User: The target is a DUF5640 domain-containing protein.

Target sequence: MNKTLILILTLLPLISFGQHLKYCESAKQVESYLSGQWRENNAESKTVYKYWFTKGKGHLSESEISENGEELIELEVQPFVEIIKYDGGFKIKFIYQYETWISELKYLNSSKLVLKRNGVETEFYKLYK

Starting nanobody, numbered sequentially along the chain: EVQLVESGGGVVQPGRSLRLSCAASGFPFSYYPMHWVRQAPGKGLEWIGNILPSGRTYYNPSLKSLVTISRDDSTNTLYLQMNSLRAEDTAIYYCAKGIPGPGSRYTPNAIDYWGKGTLVTVSS

Predicted starting complex, target first:
Amino acid sequence: MNKTLILILTLLPLISFGQHLKYCESAKQVESYLSGQWRENNAESKTVYKYWFTKGKGHLSESEISENGEELIELEVQPFVEIIKYDGGFKIKFIYQYETWISELKYLNSSKLVLKRNGVETEFYKLYK
Amino acid sequence: EVQLVESGGGVVQPGRSLRLSCAASGFPFSYYPMHWVRQAPGKGLEWIGNILPSGRTYYNPSLKSLVTISRDDSTNTLYLQMNSLRAEDTAIYYCAKGIPGPGSRYTPNAIDYWGKGTLVTVSS
């Protein structure tokens, strides 16, 4: 009985990478990408938004770029930040002393952030040192 | 409870100036961006501009030369100064409380409380 040699065409599995990083899968990934400084993608805006997370607590500070562009002047508003996971993705809760509000996280990677509130999307770009 | 009460509306002649006031209560006024929005008869809402807690202002480009927004945090009062009024400036003018933080620029979508409005009629 002759054994037939079957030539198996081997295609290595294409490893898809980078696509799942367009939108985070966990709150920790959101915290990692969100940490840092952001500006609104709007030439009229001079506000810098800084996020950081320490021991599970999120923070935001807002600063304005000085008239000569050399300094950041920190505003007194510093809400706590909470990442909320839900079936459709993530929301960011901003907890101020007398009020809270929530934005939907529409997009986040290492350089781009999109937040949505009341049907309006706002795009931010990350500042690098 | 949040309350916003506009005043200073009425009938004015074309070419005159008018200053509107908005008395705020029930929230820490100095903490929040505040907006002015108007609605002409039979028209949609038109955003006029805002003022941030820092005092920085942003205006609708079509109205920028005609209006000035200011605030007095010691009296919890928002102001709208309007100059060279025209018949097309006839509208109900609303004071509105904004939401601080990212994405709260100049859209009605970042507004969580509205006043009852004050009517301005520009007529000969």

All structures and binding outcomes here come from computed predictions, not measurements.

What is the net effect on binding of the Y32H+R56H variant?

Expert: A net loss is predicted. In the starting binder, Y32 in CDR1 packs against and hydrogen-bonds to target E99, while R56 in CDR2 forms a salt bridge with target E64, despite lying near target K46. The variant cannot be placed reliably. Histidine is shorter and mostly neutral, so it may serve both acidic partners less well. The start remains the parent sequence.

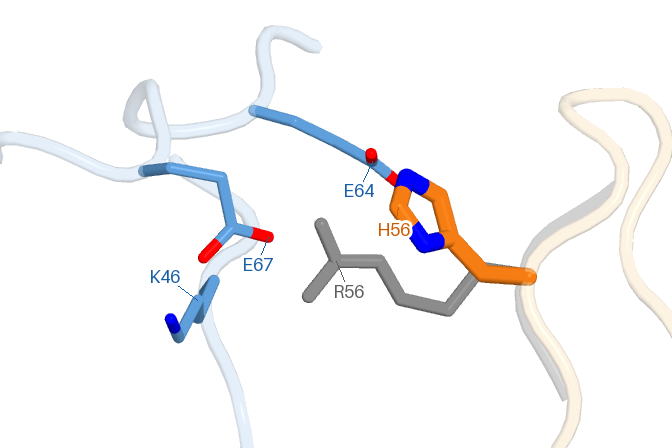
R56H is laid onto the parent pose near target K46, E64 and E67, with the old side chain gray, the new one orange and target residues blue. Here and below, any dashes link polar atoms that lie close in one sampled model; a bond that most other predictions lack is treated as absent in the text.

User: Is the interaction likely to be reinforced by I99K+R105S?

Expert: No, it is predicted to stay about the same, so neither mutation is kept. In CDR3, I99 rests against target W101 and R117, whereas K99 keeps only W101. Binder position 105 just grazes the target with either side chain. New hydrogen bonds from binder R56 and Y58 to the target backbone may offset the lost packing.

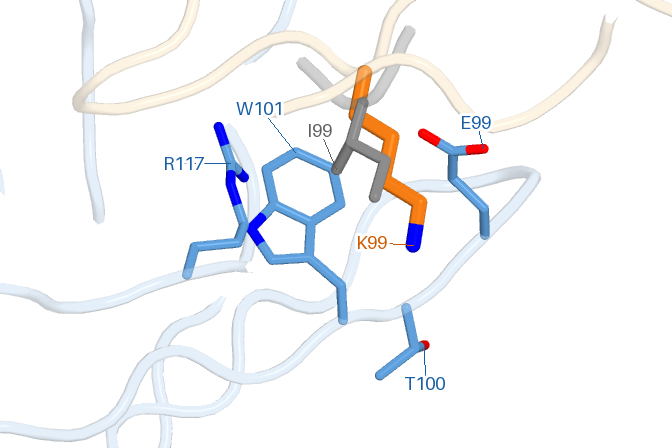
I99K is shown with target E99, W101 and R117.

User: Would Y31R+P102T strengthen the binder's grip?

Expert: No, the modelled grip weakens, and the parent sequence stays. Binder Y31 lies against target V77 and Y96, and P102 in CDR3 nestles among target Y49, L60, F94 and F124. No dependable pose emerges for the variant. Polar threonine may suit that hydrophobic cluster poorly, though either mutation could be responsible.

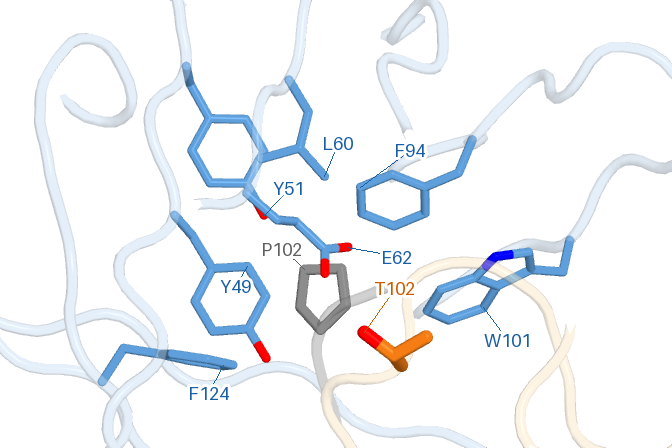
P102T is overlaid on the parent pose among target Y49, L60, F94 and F124.

User: Compared with the parent sequence, does G101W+G103S+D112H bind better?

Expert: No, predicted binding declines. In the parent's CDR3, the G101 backbone hydrogen-bonds to target Y96, G103 skims target T122 and F124, and D112 sits near the like-charged target E99. The variant's placement is uncertain, but replacing two glycines may crowd or stiffen the loop, outweighing any relief from repulsion.

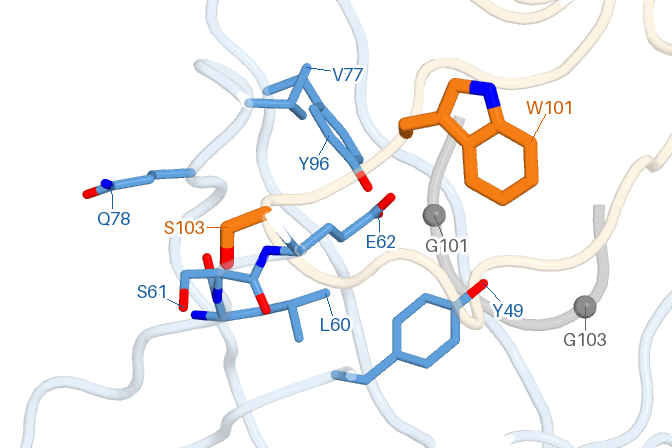
G101W+G103S is overlaid on the parent pose near target Y49, L60 and Y96.

User: What does Y32R+L52R+R105S do to binding overall?

Expert: It brings a predicted gain. Binder R32 replaces tyrosine's hydrogen bond to target E99 with a salt bridge. In CDR2, L52 only brushes target E64, but R52 forms a salt bridge with target E62 and a hydrogen bond to T47. Binder S105 remains in light contact. Matching positive charges to acidic residues is the likely benefit, although no mutation is isolated. This variant becomes the parent sequence.

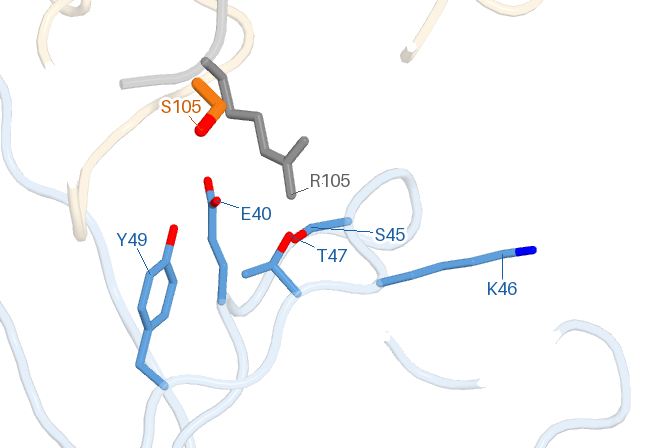
R105S is shown with target E40, T47 and Y49.

User: Is Y31A+R52N+P102A likely to reinforce the interaction?

Expert: No, it is expected to undermine it severely. In the parent, Y31 packs against target Y98, R52 pairs with target E62, and P102 occupies the hydrophobic cluster. The variant has no trustworthy pose, but the alanines offer less packing surface and asparagine lacks the charge, so all three sites may suffer.

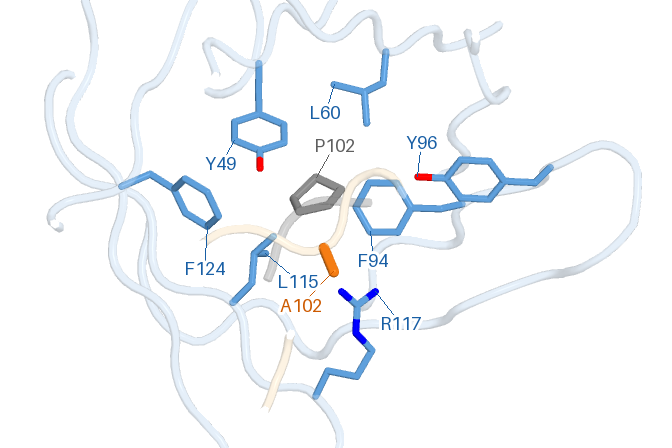
P102A is shown among target Y49, L60, F94 and F124.

User: Would R52L+P102E+Y106V tighten the hold on the target?

Expert: No, the predicted hold is far weaker. Leucine cannot reproduce R52's polar bonds to target T47 and E62, and valine shrinks CDR3's Y106, which lies against target E44 and S45. The new contacts are uncertain, but putting a charge into P102's hydrophobic site is plausibly costly.

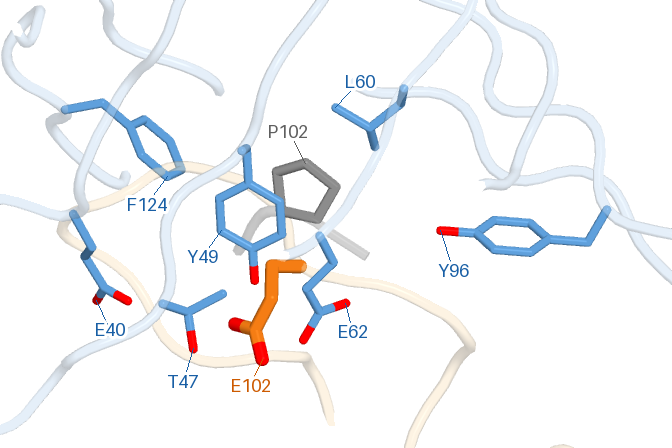
P102E is overlaid on the parent pose near target Y49, L60, E62 and F124.

User: Does R52L+G101R+P108I improve on the parent sequence?

Expert: No, computed binding falls sharply, with no reliable pose. The binder again gives up the charge that pairs with target E62. Arginine may also be too large at binder position 101, whose backbone bonds to target Y96. Binder P108, in CDR3, has no lasting contact to lose.

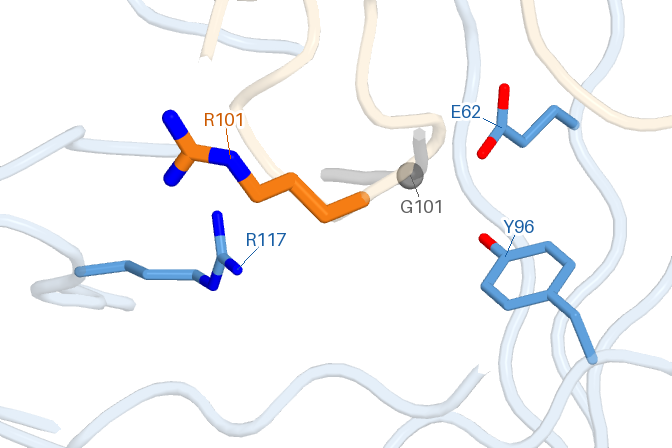
G101R is shown with target E62, Y96 and R117.

User: What is the net effect of K97R+P100L+P108I?

Expert: A net gain is predicted, and all three CDR3 mutations carry forward. Binder P100 packs against target Y96 and W101, while L100 covers Y96 and E99 and keeps the backbone bond to target R117. Binder R97 only grazes target E99, and position 108 still makes no steady contact.

The pose also shifts: binder S54 and R56 gain hydrogen bonds to target E64 and the I65 backbone, respectively, and binder Y31 moves from target Y98 to V77. Removing two prolines may let the loop settle differently.

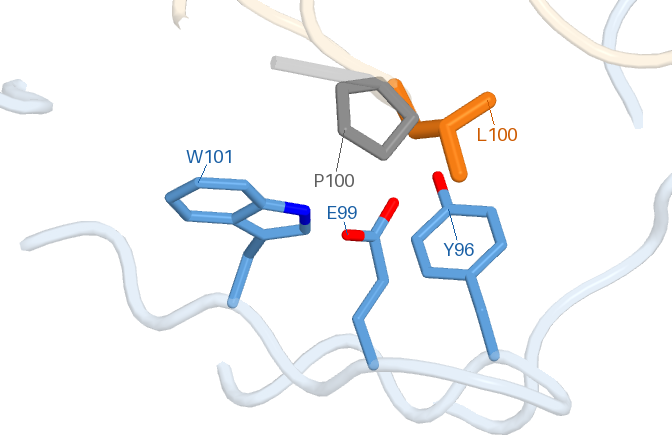
P100L is shown with target Y96, E99 and W101.

User: Is the interaction likely to be strengthened by S54N+G101W+N109V?

Expert: No, it is predicted to be much weaker. The parent uses S54 to hydrogen-bond to target E64, the G101 backbone to reach target Y96, and N109 to pack against target V120. The variant cannot be positioned with confidence. Bulk at 101 is again a suspect, though the other mutations may contribute.

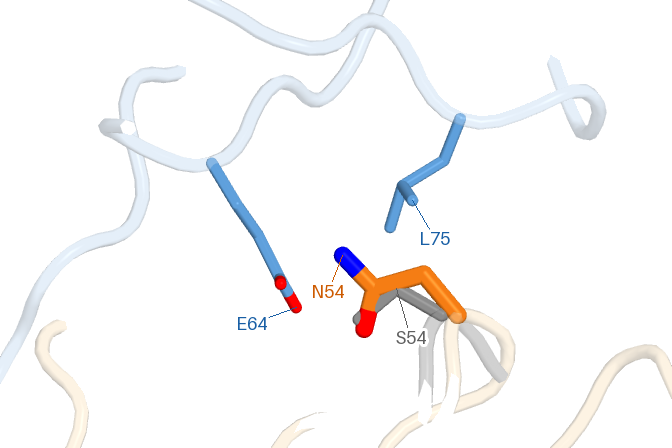
S54N is overlaid on the parent pose beside target E64 and L75.

User: Would R32L+P102G+S104M give a firmer grip?

Expert: No, the modelled grip weakens greatly, and no clear pose emerges. Leucine cannot keep R32's salt bridge to target E99, and glycine removes the P102 ring from the hydrophobic cluster. Those losses seem likelier causes than replacing binder S104, which only skims target E40 and Y49.

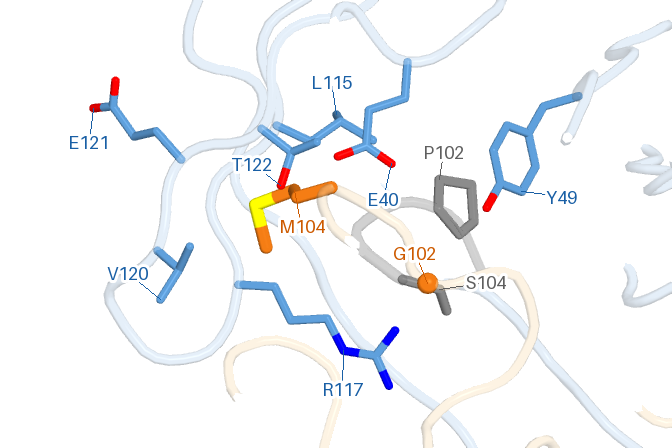
P102G+S104M is overlaid on the parent pose near target E40, Y49, R117 and T122.

User: Against the parent sequence, does Y106V+T107G show improved binding?

Expert: Yes, predicted binding improves, making this the new parent sequence. Binder Y106 packs against target E44 and S45, whereas V106 just brushes N42 and E44. Position 107 has no steady contact either way.

These local contacts do not explain the gain, so a smaller, more flexible segment may help the rest of CDR3 settle. Binder L100 gains a backbone bond to target W101, G101 switches its bond from target Y96 to Y49, and Y31 regains target Y98, although R56 loses its salt bridge to target E64.

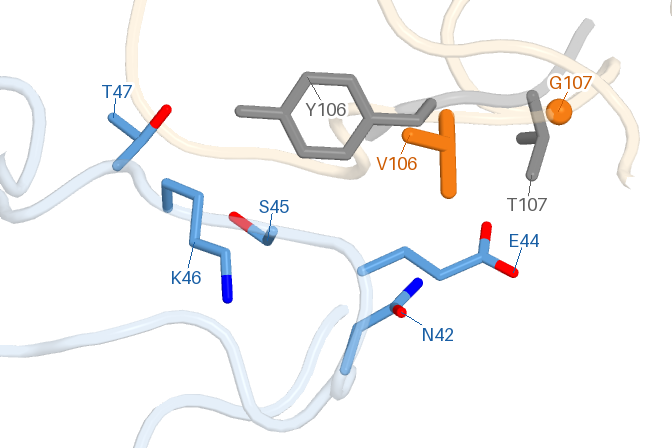
Y106V+T107G is shown with target N42, E44 and S45.

User: How does P28K+Y31N+I99K change binding on balance?

Expert: A large loss is predicted. In CDR1, P28 and Y31 both rest on target Y98. K28 makes no lasting contact, and N31 keeps only target V77. Binder K99 still packs against target R117, as isoleucine does. Since I99K is tolerated in an earlier combination, uncovering Y98 is the likelier cause.

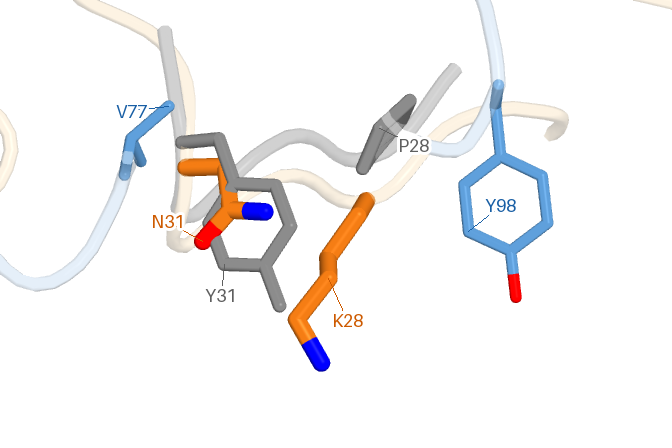
P28K+Y31N is shown with target V77 and Y98.

User: Is L100I+G103F+V106H likely to reinforce binding?

Expert: No, binding is expected to drop steeply. Binder I100 retains packing on target Y96 and E99 but loses the backbone bond to W101, and H106 stays peripheral. Where G103 hardly meets the target, F103 presses against target F94, S103 and R117. Meanwhile, binder S104 and S105 lose hydrogen bonds to target T122 and E40, suggesting that the added bulk displaces the loop.

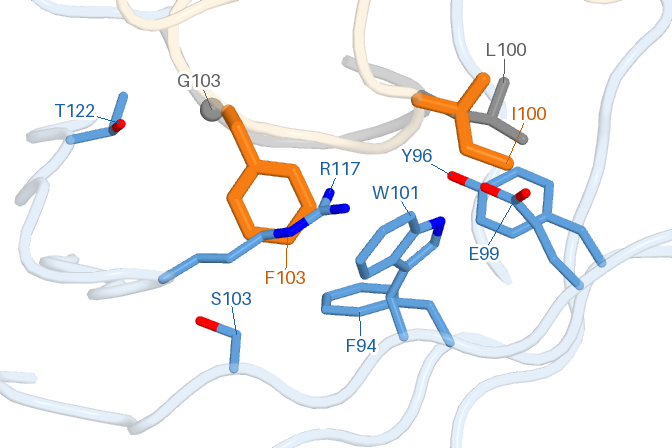
L100I+G103F is shown with target F94, Y96, W101 and R117.

User: Would R32Q+P102V+G103S strengthen the grip?

Expert: No, it is predicted to weaken greatly, and the variant's contacts are unresolved. Glutamine removes R32's repulsion with target R117, but also its salt bridge to target E99. Valine is hydrophobic, yet lacks the ring with which P102 meets target Y49, L60, F94 and W101. Together with serine at 103, it may change the shape of the turn.

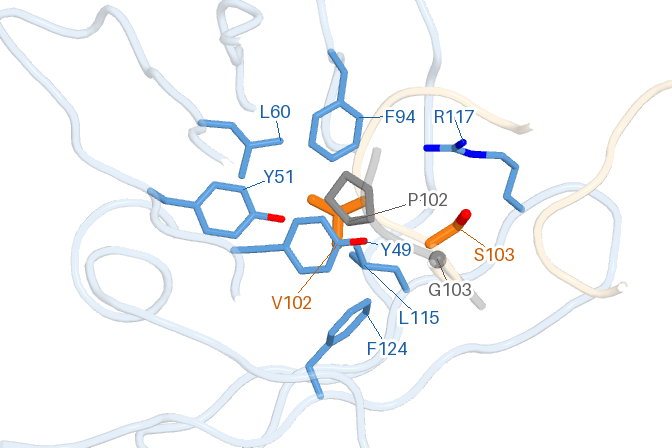
P102V+G103S is shown among target Y49, L60, F94 and F124.

User: Relative to the parent sequence, does G101F+V106Q bind better?

Expert: No, computed binding is far poorer. G101's backbone bond to target Y49 gives way to phenylalanine packing against target F94, S103, L115 and R117, while binder position 106 remains marginal. The pose shifts, and binder R52 and S54 lose their bonds to target E64, though R56 gains one. The new packing seems to come at the expense of the wider fit.

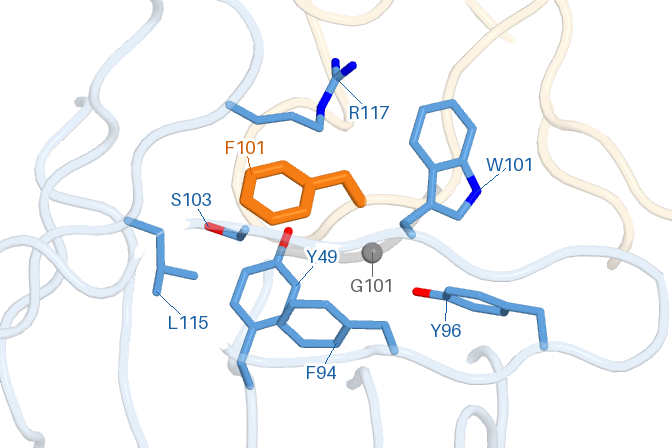
G101F is shown with target Y49, F94, L115 and R117.

User: What is the net result of R32Y+R97K+S105Y?

Expert: A net loss in binding is predicted. Binder Y32 trades the salt bridge to target E99 for a hydrogen bond and packing, and position 97 still only grazes E99. S105's hydrogen bonds to target E40 and S45 are replaced by tyrosine contacts with target Y49 and E62. Neighbouring S104 also loses its bonds to target T122. Both the lost charge pair and the disrupted serine network may matter.

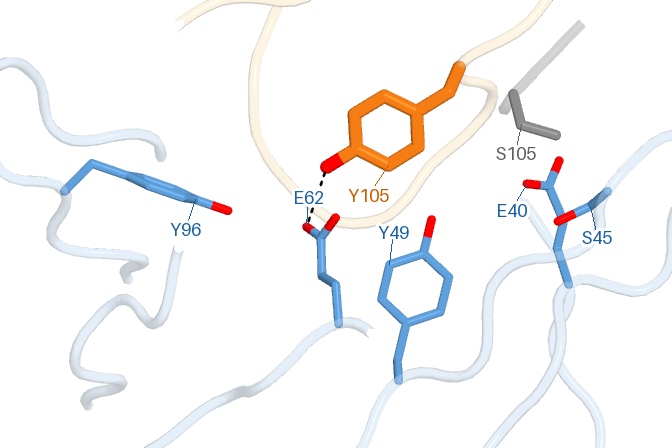
S105Y is shown with target E40, S45, Y49 and E62.

User: Is the interaction likely to be reinforced by S54H+R56P+G103Y?

Expert: No, it is predicted to be badly undermined. In the parent, S54 bonds to target E64, and R56 packs against target K46 and bonds to the I65 backbone. Neither replacement holds a steady contact. Binder Y103 reaches target R117 and V120, but G101 switches from target Y49 to Y96 and S104 loses a bond to target T122. The new contacts apparently cannot repay these losses.

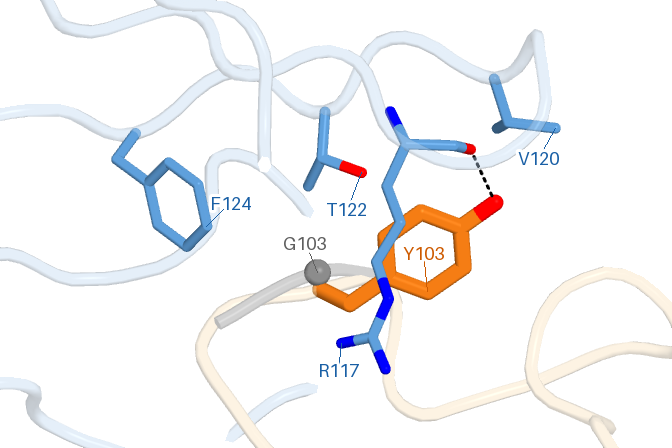
G103Y is shown with target R117, V120, T122 and F124.

User: Which design is best overall, and what does this target want from a binder?

Expert: The best carries Y32R+L52R+K97R+P100L+R105S+Y106V+T107G+P108I. It is predicted to bind far better than the start, with moderate confidence in its modelled interface.

Final sequence: EVQLVESGGGVVQPGRSLRLSCAASGFPFSYRPMHWVRQAPGKGLEWIGNIRPSGRTYYNPSLKSLVTISRDDSTNTLYLQMNSLRAEDTAIYYCARGILGPGSSVGINAIDYWGKGTLVTVSS

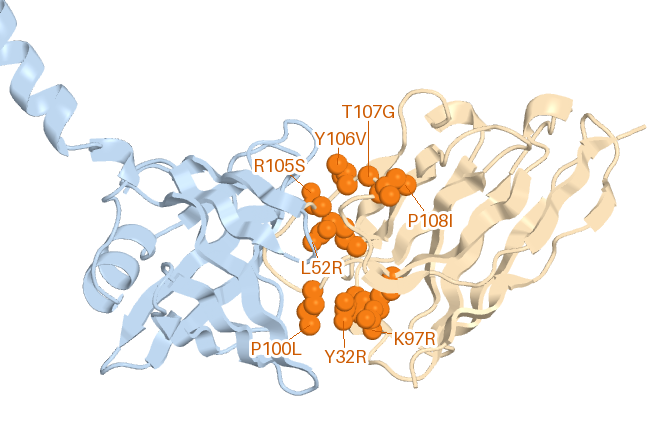
The final complex shows the target in pale blue and the binder in pale orange, with side chains that differ from the start as orange spheres.

Because the mutations come in groups, preferences at single positions are inferences. The predictions favor positive or hydrogen-bonding side chains facing the target's acids: binder R32 for target E99, R52 for target E62 and E64, and S54 for E64, with R56 reaching the nearby target backbone. They also favor rings at binder P28 and Y31, which together cover target Y98 and V77.

In CDR3, they favor L100 against target Y96 and a compact G101, P102, G103 turn that seats proline among target Y49, L60, F94 and W101. Small polar serines at binder 104 and 105 bond to target T122, E40 and S45, and smaller residues at 106 and 107 appear to help the loop fit. The changes to avoid are replacing P102, enlarging its flanking glycines, stripping the CDR1 packing and removing the partners of the target's acidic residues.